# Designing a minibinder against a Methylobacterium response regulator

The target is a response regulator from Methylobacterium, possibly a single domain of it.

Target sequence: MRCADDLRAAALIDETIAFELNAAAAYFDRQGSAVVAEALRDQAETLRAEALRLQDDAARLFRQRAADPCPTVLLVEDEVPLLKVVTDELEDAGFHVLQAGSYEVADLLLRSPATVDLLLTDIRLPSAYTGWDVAERARSRFPNLPVIYVTGYSVEAPRRVEGSMLMMKPYRPSALLSAMQQLGVVFPA

Starting binder: SFKRKFNKKMTKILKKLAKKIKKNYPDMSKEEILKLFYNVSMFAFGGDEELTDKFIKELKKAL

This is the structural model for those sequences.
Amino acid sequence: MRCADDLRAAALIDETIAFELNAAAAYFDRQGSAVVAEALRDQAETLRAEALRLQDDAARLFRQRAADPCPTVLLVEDEVPLLKVVTDELEDAGFHVLQAGSYEVADLLLRSPATVDLLLTDIRLPSAYTGWDVAERARSRFPNLPVIYVTGYSVEAPRRVEGSMLMMKPYRPSALLSAMQQLGVVFPA
Amino acid sequence: SFKRKFNKKMTKILKKLAKKIKKNYPDMSKEEILKLFYNVSMFAFGGDEELTDKFIKELKKAL
Repeated sequence: MRCADDLRAAALIDETIAFELNAAAAYFDRQGSAVVAEALRDQAETLRAEALRLQDDAARLFRQRAADPCPTVLLVEDEVPLLKVVTDELEDAGFHVLQAGSYEVADLLLRSPATVDLLLTDIRLPSAYTGWDVAERARSRFPNLPVIYVTGYSVEAPRRVEGSMLMMKPYRPSALLSAMQQLGVVFPA
Repeated sequence: SFKRKFNKKMTKILKKLAKKIKKNYPDMSKEEILKLFYNVSMFAFGGDEELTDKFIKELKKAL
């Protein structure tokens, strides 16, 4: 469902871009700029073909998947620029991301119907609660949930949940994806 | 997140288009291409001058 929804969303993006390029092409035809207009229409046609392929893939995926939604990461990070960068990287890798800037938001999401396939949490959070608390709360609902802690300071981890990993800031997106693979997180095809 | 993905992909497409036009129409100067793509970008980004200015700055470096 979510993977098929992601493909349909991508198709909608392509169709919307194609619409805007065709509108621009009509403008440039009026201005006598046939070169630009032709290039814009050719690109719009390419995008519409891609959108149709994505819609077909979404229909096929919907028929094939019984109840295996897109893998979901609960990302707990209070620094907004980092939250955005990490979200963008995970979404580009095909994950659905539930964002939380605090323990309280993470707790709300953990009480929701959403399924979570990975917890990625900063240890220090702007409240009385920490990433240790987030992980313990997450494991109370999802006992085998893979957990990655992120920290910018020394790596004593007295409250680390079993089978988790700890990563030092700054880390490369490739290191994050590798850690996820080591924990057995199933990546989207 | 629709808008972020739209803007990211539109930027990539517009850069590709500008490079294709430069390759296929070598008589068009870099300045002419930048002027044309200012107008294309204003359409593509829904009149968002900040995104357009950022895109044109990046395109100038890429050409």

All structures and binding effects here are computed rather than measured, and they may be mistaken.

Trial 1. We begin with three binder mutations, Lys9→Tyr, Ile13→Val and Phe43→Lys, and the predicted hold on the target is far weaker than for the starting design, our reference. There, Lys9 forms salt bridges with target Asp14 and Glu50, Ile13 meets target Ile17, Gln43 and Leu47, and Phe43 lies against target Ala24 and Tyr27. The variant has no reliable placement, so we can only suspect the lost salt bridges or the charge on a nonpolar patch.

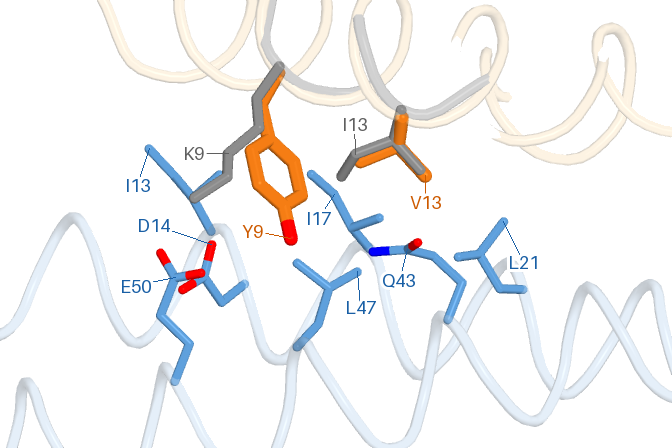
Lys9→Tyr and Ile13→Val overlaid on the earlier pose near target Asp14, Ile17 and Glu50, with old side chains gray, new ones orange and target residues blue. Only one of the repeated predictions is pictured each time, with dashes for its possible hydrogen bonds; the description keeps to bonds found in a majority of the models.

Trial 2. With Phe2→Ile and Val40→Asp, predicted affinity is lower than the reference's. In the binder's first helix, Phe2 covers target Leu12, Ile13 and Thr16, while isoleucine reaches only Ile13. In its second helix, Asp40 gives up valine's contact with target Leu40, keeps Phe28, meets Tyr27 and hydrogen-bonds to Gln31. The binder shifts, and the new bond apparently cannot repay the lost packing.

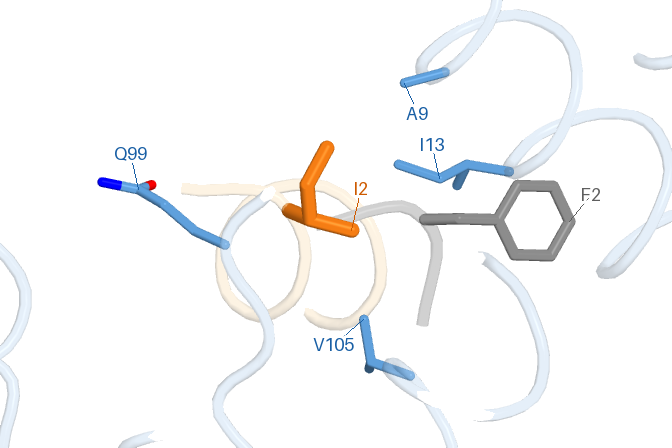
Phe2→Ile near target Ala9 and Ile13, with the old binder overlaid on the new pose.

Trial 3. When introduced together, Ser1→Gly, Tyr25→Phe and Leu36→Arg are predicted to impair binding severely. In the reference, Ser1 hydrogen-bonds to target Glu91, the loop residue Tyr25 rests on target Val35, and Leu36 touches target Val36. No dependable pose emerges, so we cannot tell which change does the damage.

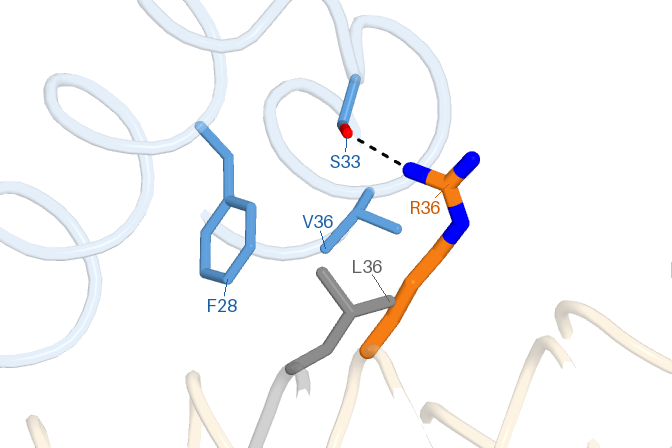
Leu36→Arg beside target Phe28, Ser33 and Val36.

Trial 4. The mutations Lys9→Arg and Ile21→Phe boost predicted affinity. Arginine keeps the salt bridges to target Asp14 and Glu50 and lies against target Ile13 as well as Ile17. At the end of the binder's first helix, Ile21 reaches only target Ala39, whereas phenylalanine also covers Val35 and Val36. Both add nonpolar contact, and either could explain the gain. This becomes the reference.

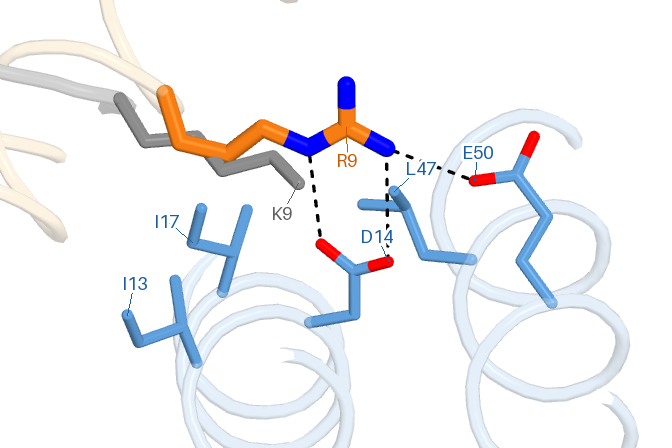
Lys9→Arg among target Ile13, Asp14, Ile17 and Glu50.

Trial 5. In the Phe2→Ile, Lys5→Gly and Phe43→Leu variant, the modelled hold is much weaker. The reference sets Phe2 and Lys5 against target Ile13, and Phe43 against target Ala23, Ala24 and Tyr27. The variant finds no convincing pose. Shrinking these side chains together may remove too much surface, and glycine can also loosen a helix.

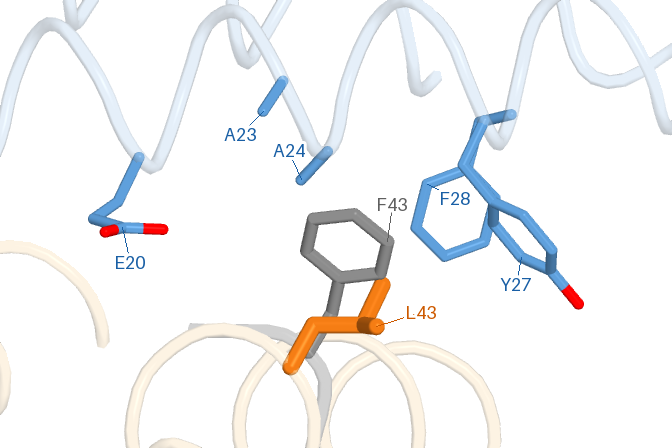
Phe43→Leu overlaid on the earlier pose near target Ala23, Ala24 and Tyr27.

Trial 6. For Ile13→Val with Leu36→Asp, computed affinity is higher than the reference's. Valine keeps target Gln43 and Leu47 but lets go of Ile17, and position 36 moves from target Val36 to Phe28. Binder Leu17, Asn39 and Val40 pick up target Gln43, Tyr27 and Leu40 respectively, while some contacts near the binder's N-terminus disappear. Perhaps the helices seat better, though the contacts give no clear reason to prefer aspartate. We carry both mutations forward.

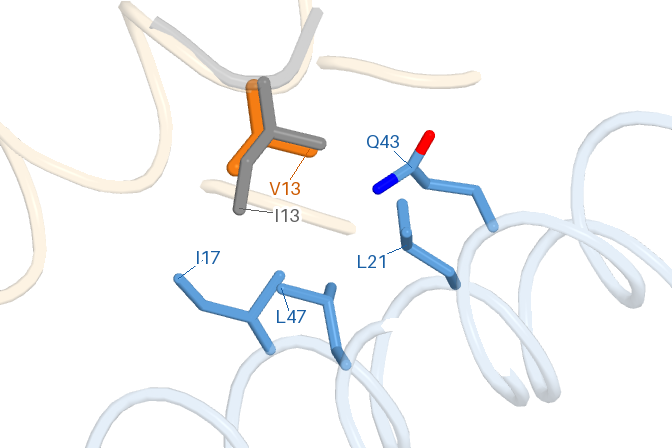
Ile13→Val near target Ile17, Gln43 and Leu47.

Trial 7. Introducing Phe2→Trp and Asp36→Leu is predicted to impair binding. Tryptophan adds target Thr16 to the Leu12 and Ile13 already covered, and leucine returns from target Phe28 to Val36. The contacts that binder Leu17, Asn39 and Val40 have just gained vanish. That reversal suggests position 36 influences how the binder sits, although tryptophan may share the blame.

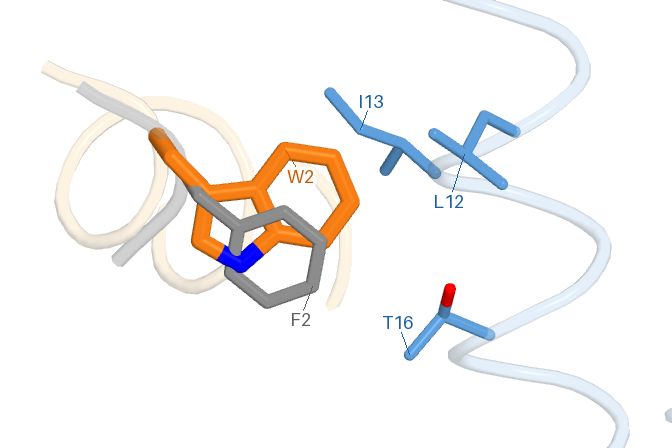
Phe2→Trp against target Leu12, Ile13 and Thr16, with the old binder overlaid on the new pose.

Trial 8. The pair Arg9→Gln and Val40→Ala sharply compromises predicted affinity. Glutamine still lies against target Ile13 and Ile17, but the salt bridge to Asp14 becomes a neutral hydrogen bond. Alanine keeps target Phe28 and falls short of Leu40. The binder plausibly pays for both the missing charge and the smaller side chain.

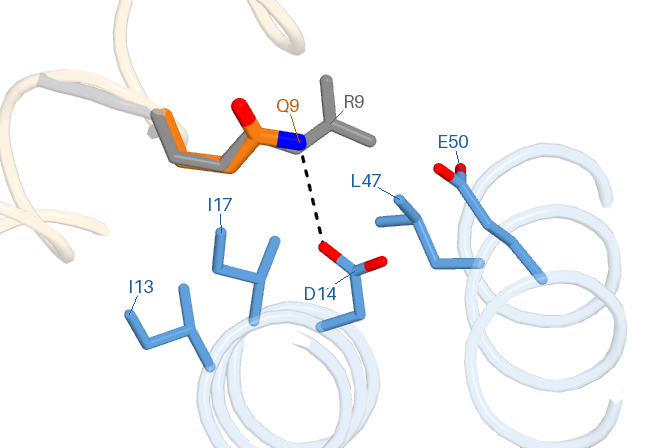
Arg9→Gln near target Ile13, Asp14 and Ile17.

Trial 9. With Arg9→Tyr, Phe21→Glu and Phe43→Arg, the expected hold is far weaker. No trustworthy pose is found, so we reason from the reference. Tyrosine cannot replace arginine's salt bridge to target Asp14, and the other mutations bring charges to the largely nonpolar patches around target Val35 and Ala24. Any of these could be costly.

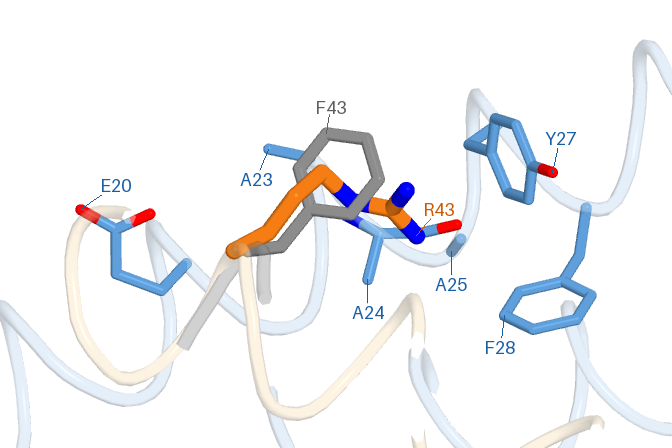
Phe43→Arg overlaid on the earlier pose near target Ala23, Ala24 and Tyr27.

Trial 10. For Arg9→Ile with Phe43→Ile, predicted affinity falls far below the reference's. Again the binder cannot be placed with confidence. Isoleucine has no charge to offer target Asp14, and it presents less surface than phenylalanine to target Tyr27. This pairing cannot separate those effects.

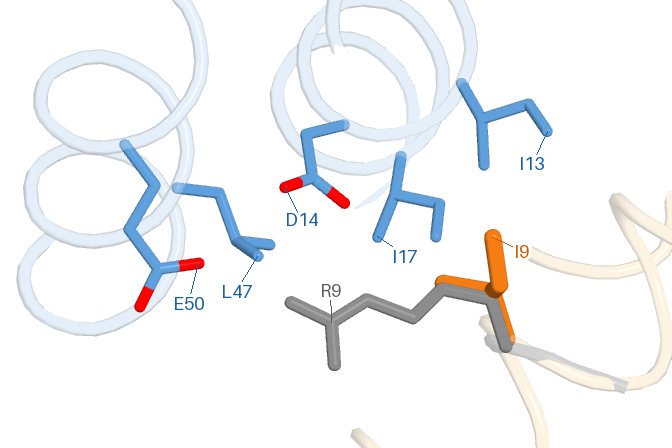
Arg9→Ile overlaid on the earlier pose near target Asp14, Ile17 and Glu50.

Trial 11. Together, Leu17→Ser, Phe43→Ile and Ala44→Gln are predicted to impair binding greatly. Serine loses leucine's contact with target Gln43 and merely grazes Ala39 and Leu40. Isoleucine keeps target Tyr27 but not Ala23 or Ala24. Where alanine hardly reaches the target, Gln44 meets Glu20 and Leu21 and hydrogen-bonds to the Glu20 backbone. That addition seems insufficient against the packing lost on both binder helices.

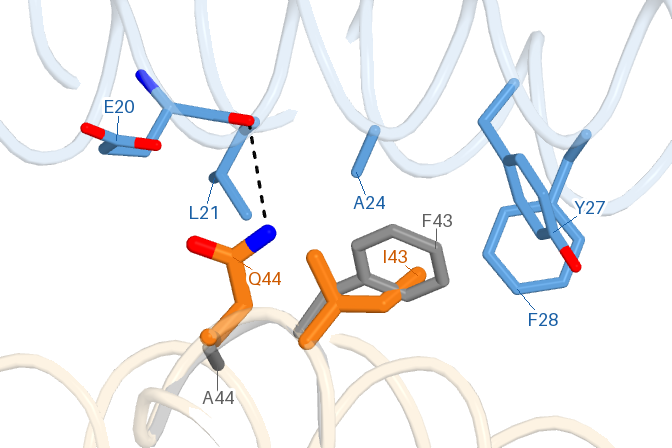
Phe43→Ile and Ala44→Gln near target Glu20, Leu21 and Tyr27, with the old binder overlaid on the new pose.

Trial 12. The mutations Arg9→Val and Ala44→Gly heavily compromise computed affinity. Valine touches target Ile17, Gln43 and Leu47, but the salt bridge to Asp14 is gone. Glycine makes no lasting contact, and binder Phe21, Asp36 and Asn39 each lose some packing. Nonpolar contact at position 9 seems a poor substitute for charge, though glycine may also weaken the second helix.

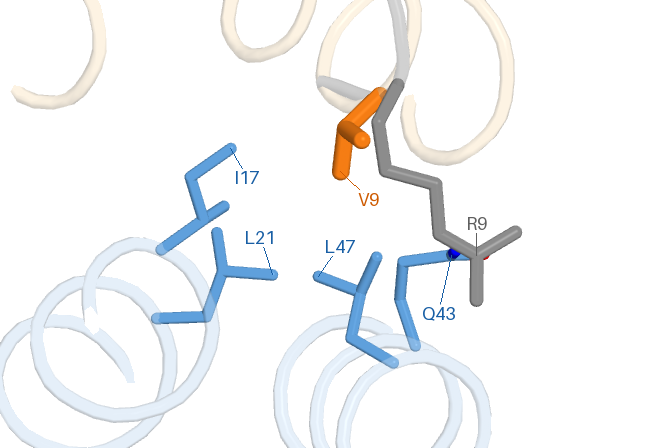
Arg9→Val near target Ile17, Gln43 and Leu47, with the old binder overlaid on the new pose.

Trial 13. In the Lys5→Arg, Phe6→Tyr and Met28→Tyr variant, the predicted hold is stronger. Lys5 only brushes target Ile13, while arginine settles against it and forms a salt bridge with target Asp6. Tyr6 keeps phenylalanine's contacts with target Thr16 and Ile17. In the loop, Tyr28 just reaches target Val36, where methionine has no steady partner. The salt bridge is an attractive explanation, but it is not tested alone. All three mutations enter the reference.

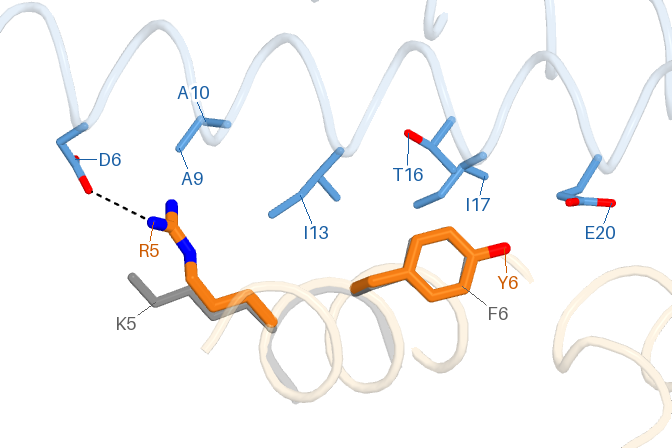
Lys5→Arg and Phe6→Tyr near target Asp6, Ile13, Thr16 and Ile17.

Trial 14. With Leu17→Phe and Phe43→His, modelled affinity is lower than the reference's. Phe17 adds target Ala39 and Leu40 to leucine's contact with Gln43. The more polar His43 keeps target Ala24 but loses Ala23 and Tyr27. That loss may outweigh the gain, or the ring at 17 may fit poorly despite touching more.

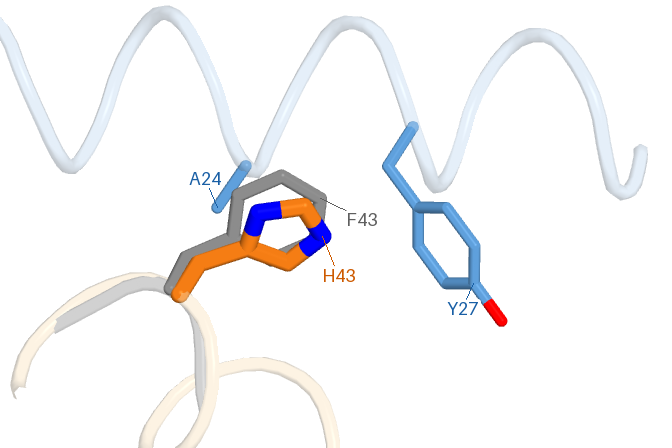
Phe43→His near target Ala24 and Tyr27, with the old binder overlaid on the new pose.

Trial 15. Introducing Asn39→Asp and Phe43→Ile has little predicted effect on binding. Asp39 keeps asparagine's contact with target Tyr27, adds a hydrogen bond to it and reaches Phe28. Ile43 holds target Ala24 and Tyr27, giving up Ala23. So position 43 can do without an aromatic ring here, possibly because aspartate compensates. The reference stays.

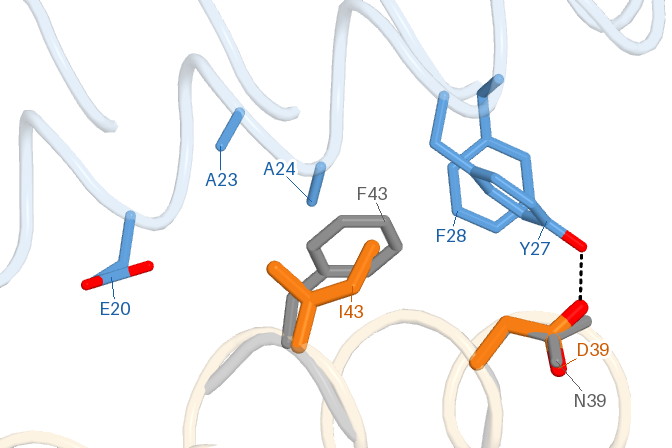
Asn39→Asp and Phe43→Ile near target Ala24, Tyr27 and Phe28, with the old binder overlaid on the new pose.

Trial 16. The pair Arg9→Gln and Met10→Asp severely compromises predicted affinity. The binder adopts a different pose, in which Gln9 has no stable partner. Position 10 leaves target Ile17 for Phe28 and Val36, with a hydrogen bond to Ser33. Losing the salt bridges to target Asp14 and Glu50, while bringing a negative charge near them, probably disfavors the original arrangement.

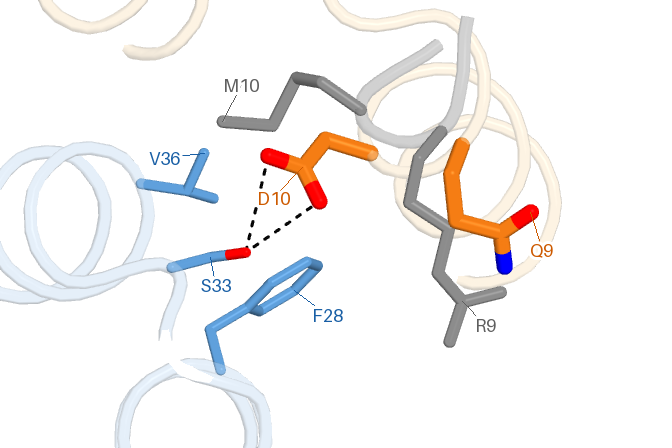
Arg9→Gln and Met10→Asp with target Phe28, Ser33 and Val36, and the old binder overlaid on the new pose.

Trial 17. In the Arg5→Phe and Phe21→Val variant, the computed hold is weaker. Phe5 still meets target Ile13 but cannot pair with Asp6. Val21 loses target Val35 and Val36 and scarcely reaches Ala39. Binder Leu17 and Asp36 gain contacts nearby, apparently too little to offset the missing salt bridge and ring.

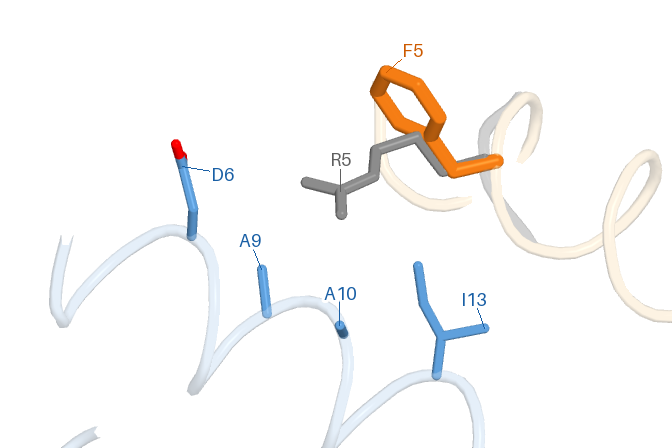
Arg5→Phe near target Asp6 and Ile13.

Trial 18. For Phe2→Trp, Tyr6→Asp and Leu17→Ser, predicted affinity is far below the reference's. In the reference, Phe2 and Tyr6 cover the target from Leu12 to Ile17, and binder Leu17 meets target Gln43. The variant has no credible pose. Small polar residues at 6 and 17 likely strip packing from the first helix, though tryptophan's part remains unresolved.

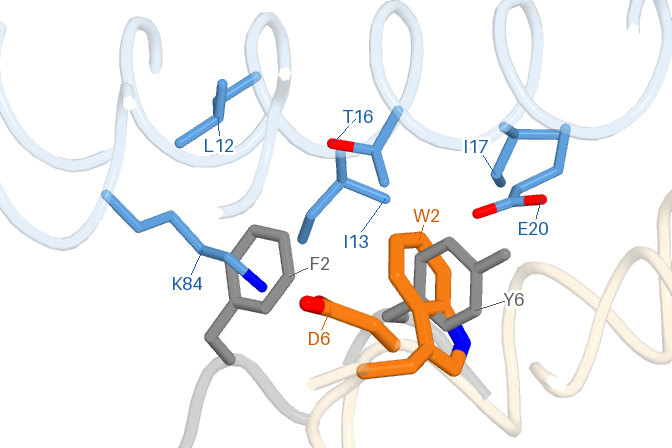
Phe2→Trp and Tyr6→Asp overlaid on the earlier pose near target Leu12, Ile13, Thr16 and Ile17.

The best design overall comes from trial 13 and carries Lys5→Arg, Phe6→Tyr, Lys9→Arg, Ile13→Val, Ile21→Phe, Met28→Tyr and Leu36→Asp. It is predicted to bind far better than the starting design, with a confidently modelled interface.

Final binder: SFKRRYNKRMTKVLKKLAKKFKKNYPDYSKEEILKDFYNVSMFAFGGDEELTDKFIKELKKAL

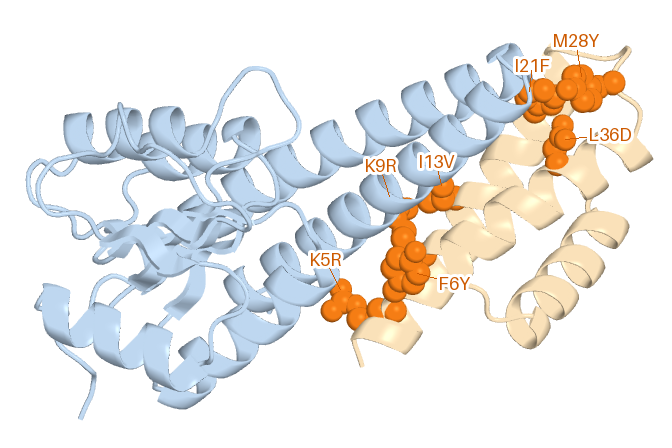
The final complex, with the target pale blue, the binder pale orange and side chains that differ from the start as orange spheres.

So what does this target want? Since mutations always come in groups, our preferences for individual positions are inferences. The predictions favor a mostly nonpolar face with positive charges along the binder's first helix: arginine at 9 for target Asp14 and Glu50, and arginine at 5 for Asp6. Around them, they favor phenylalanine at 2, an aromatic ring at 6 and methionine at 10, covering target Leu12, Ile13, Thr16 and Ile17. Binder Val13 and Leu17 meet target Gln43, while Phe21 spans target Val35, Val36 and Ala39, with binder Tyr25 alongside.

On the second helix, the predictions favor aspartate at 36 and valine at 40 against target Phe28, with asparagine or aspartate at 39 beside Tyr27. Position 43 suits a sizable nonpolar side chain over target Ala24 and Tyr27, either phenylalanine or, alongside Asp39, isoleucine.

Above all, avoid removing the positive charge at 9, since every variant that does so is predicted to bind far worse. The predictions also discourage small or charged replacements at 6, 10, 17, 21 and 40, and polar or charged ones at 43, even when a new hydrogen bond comes with them.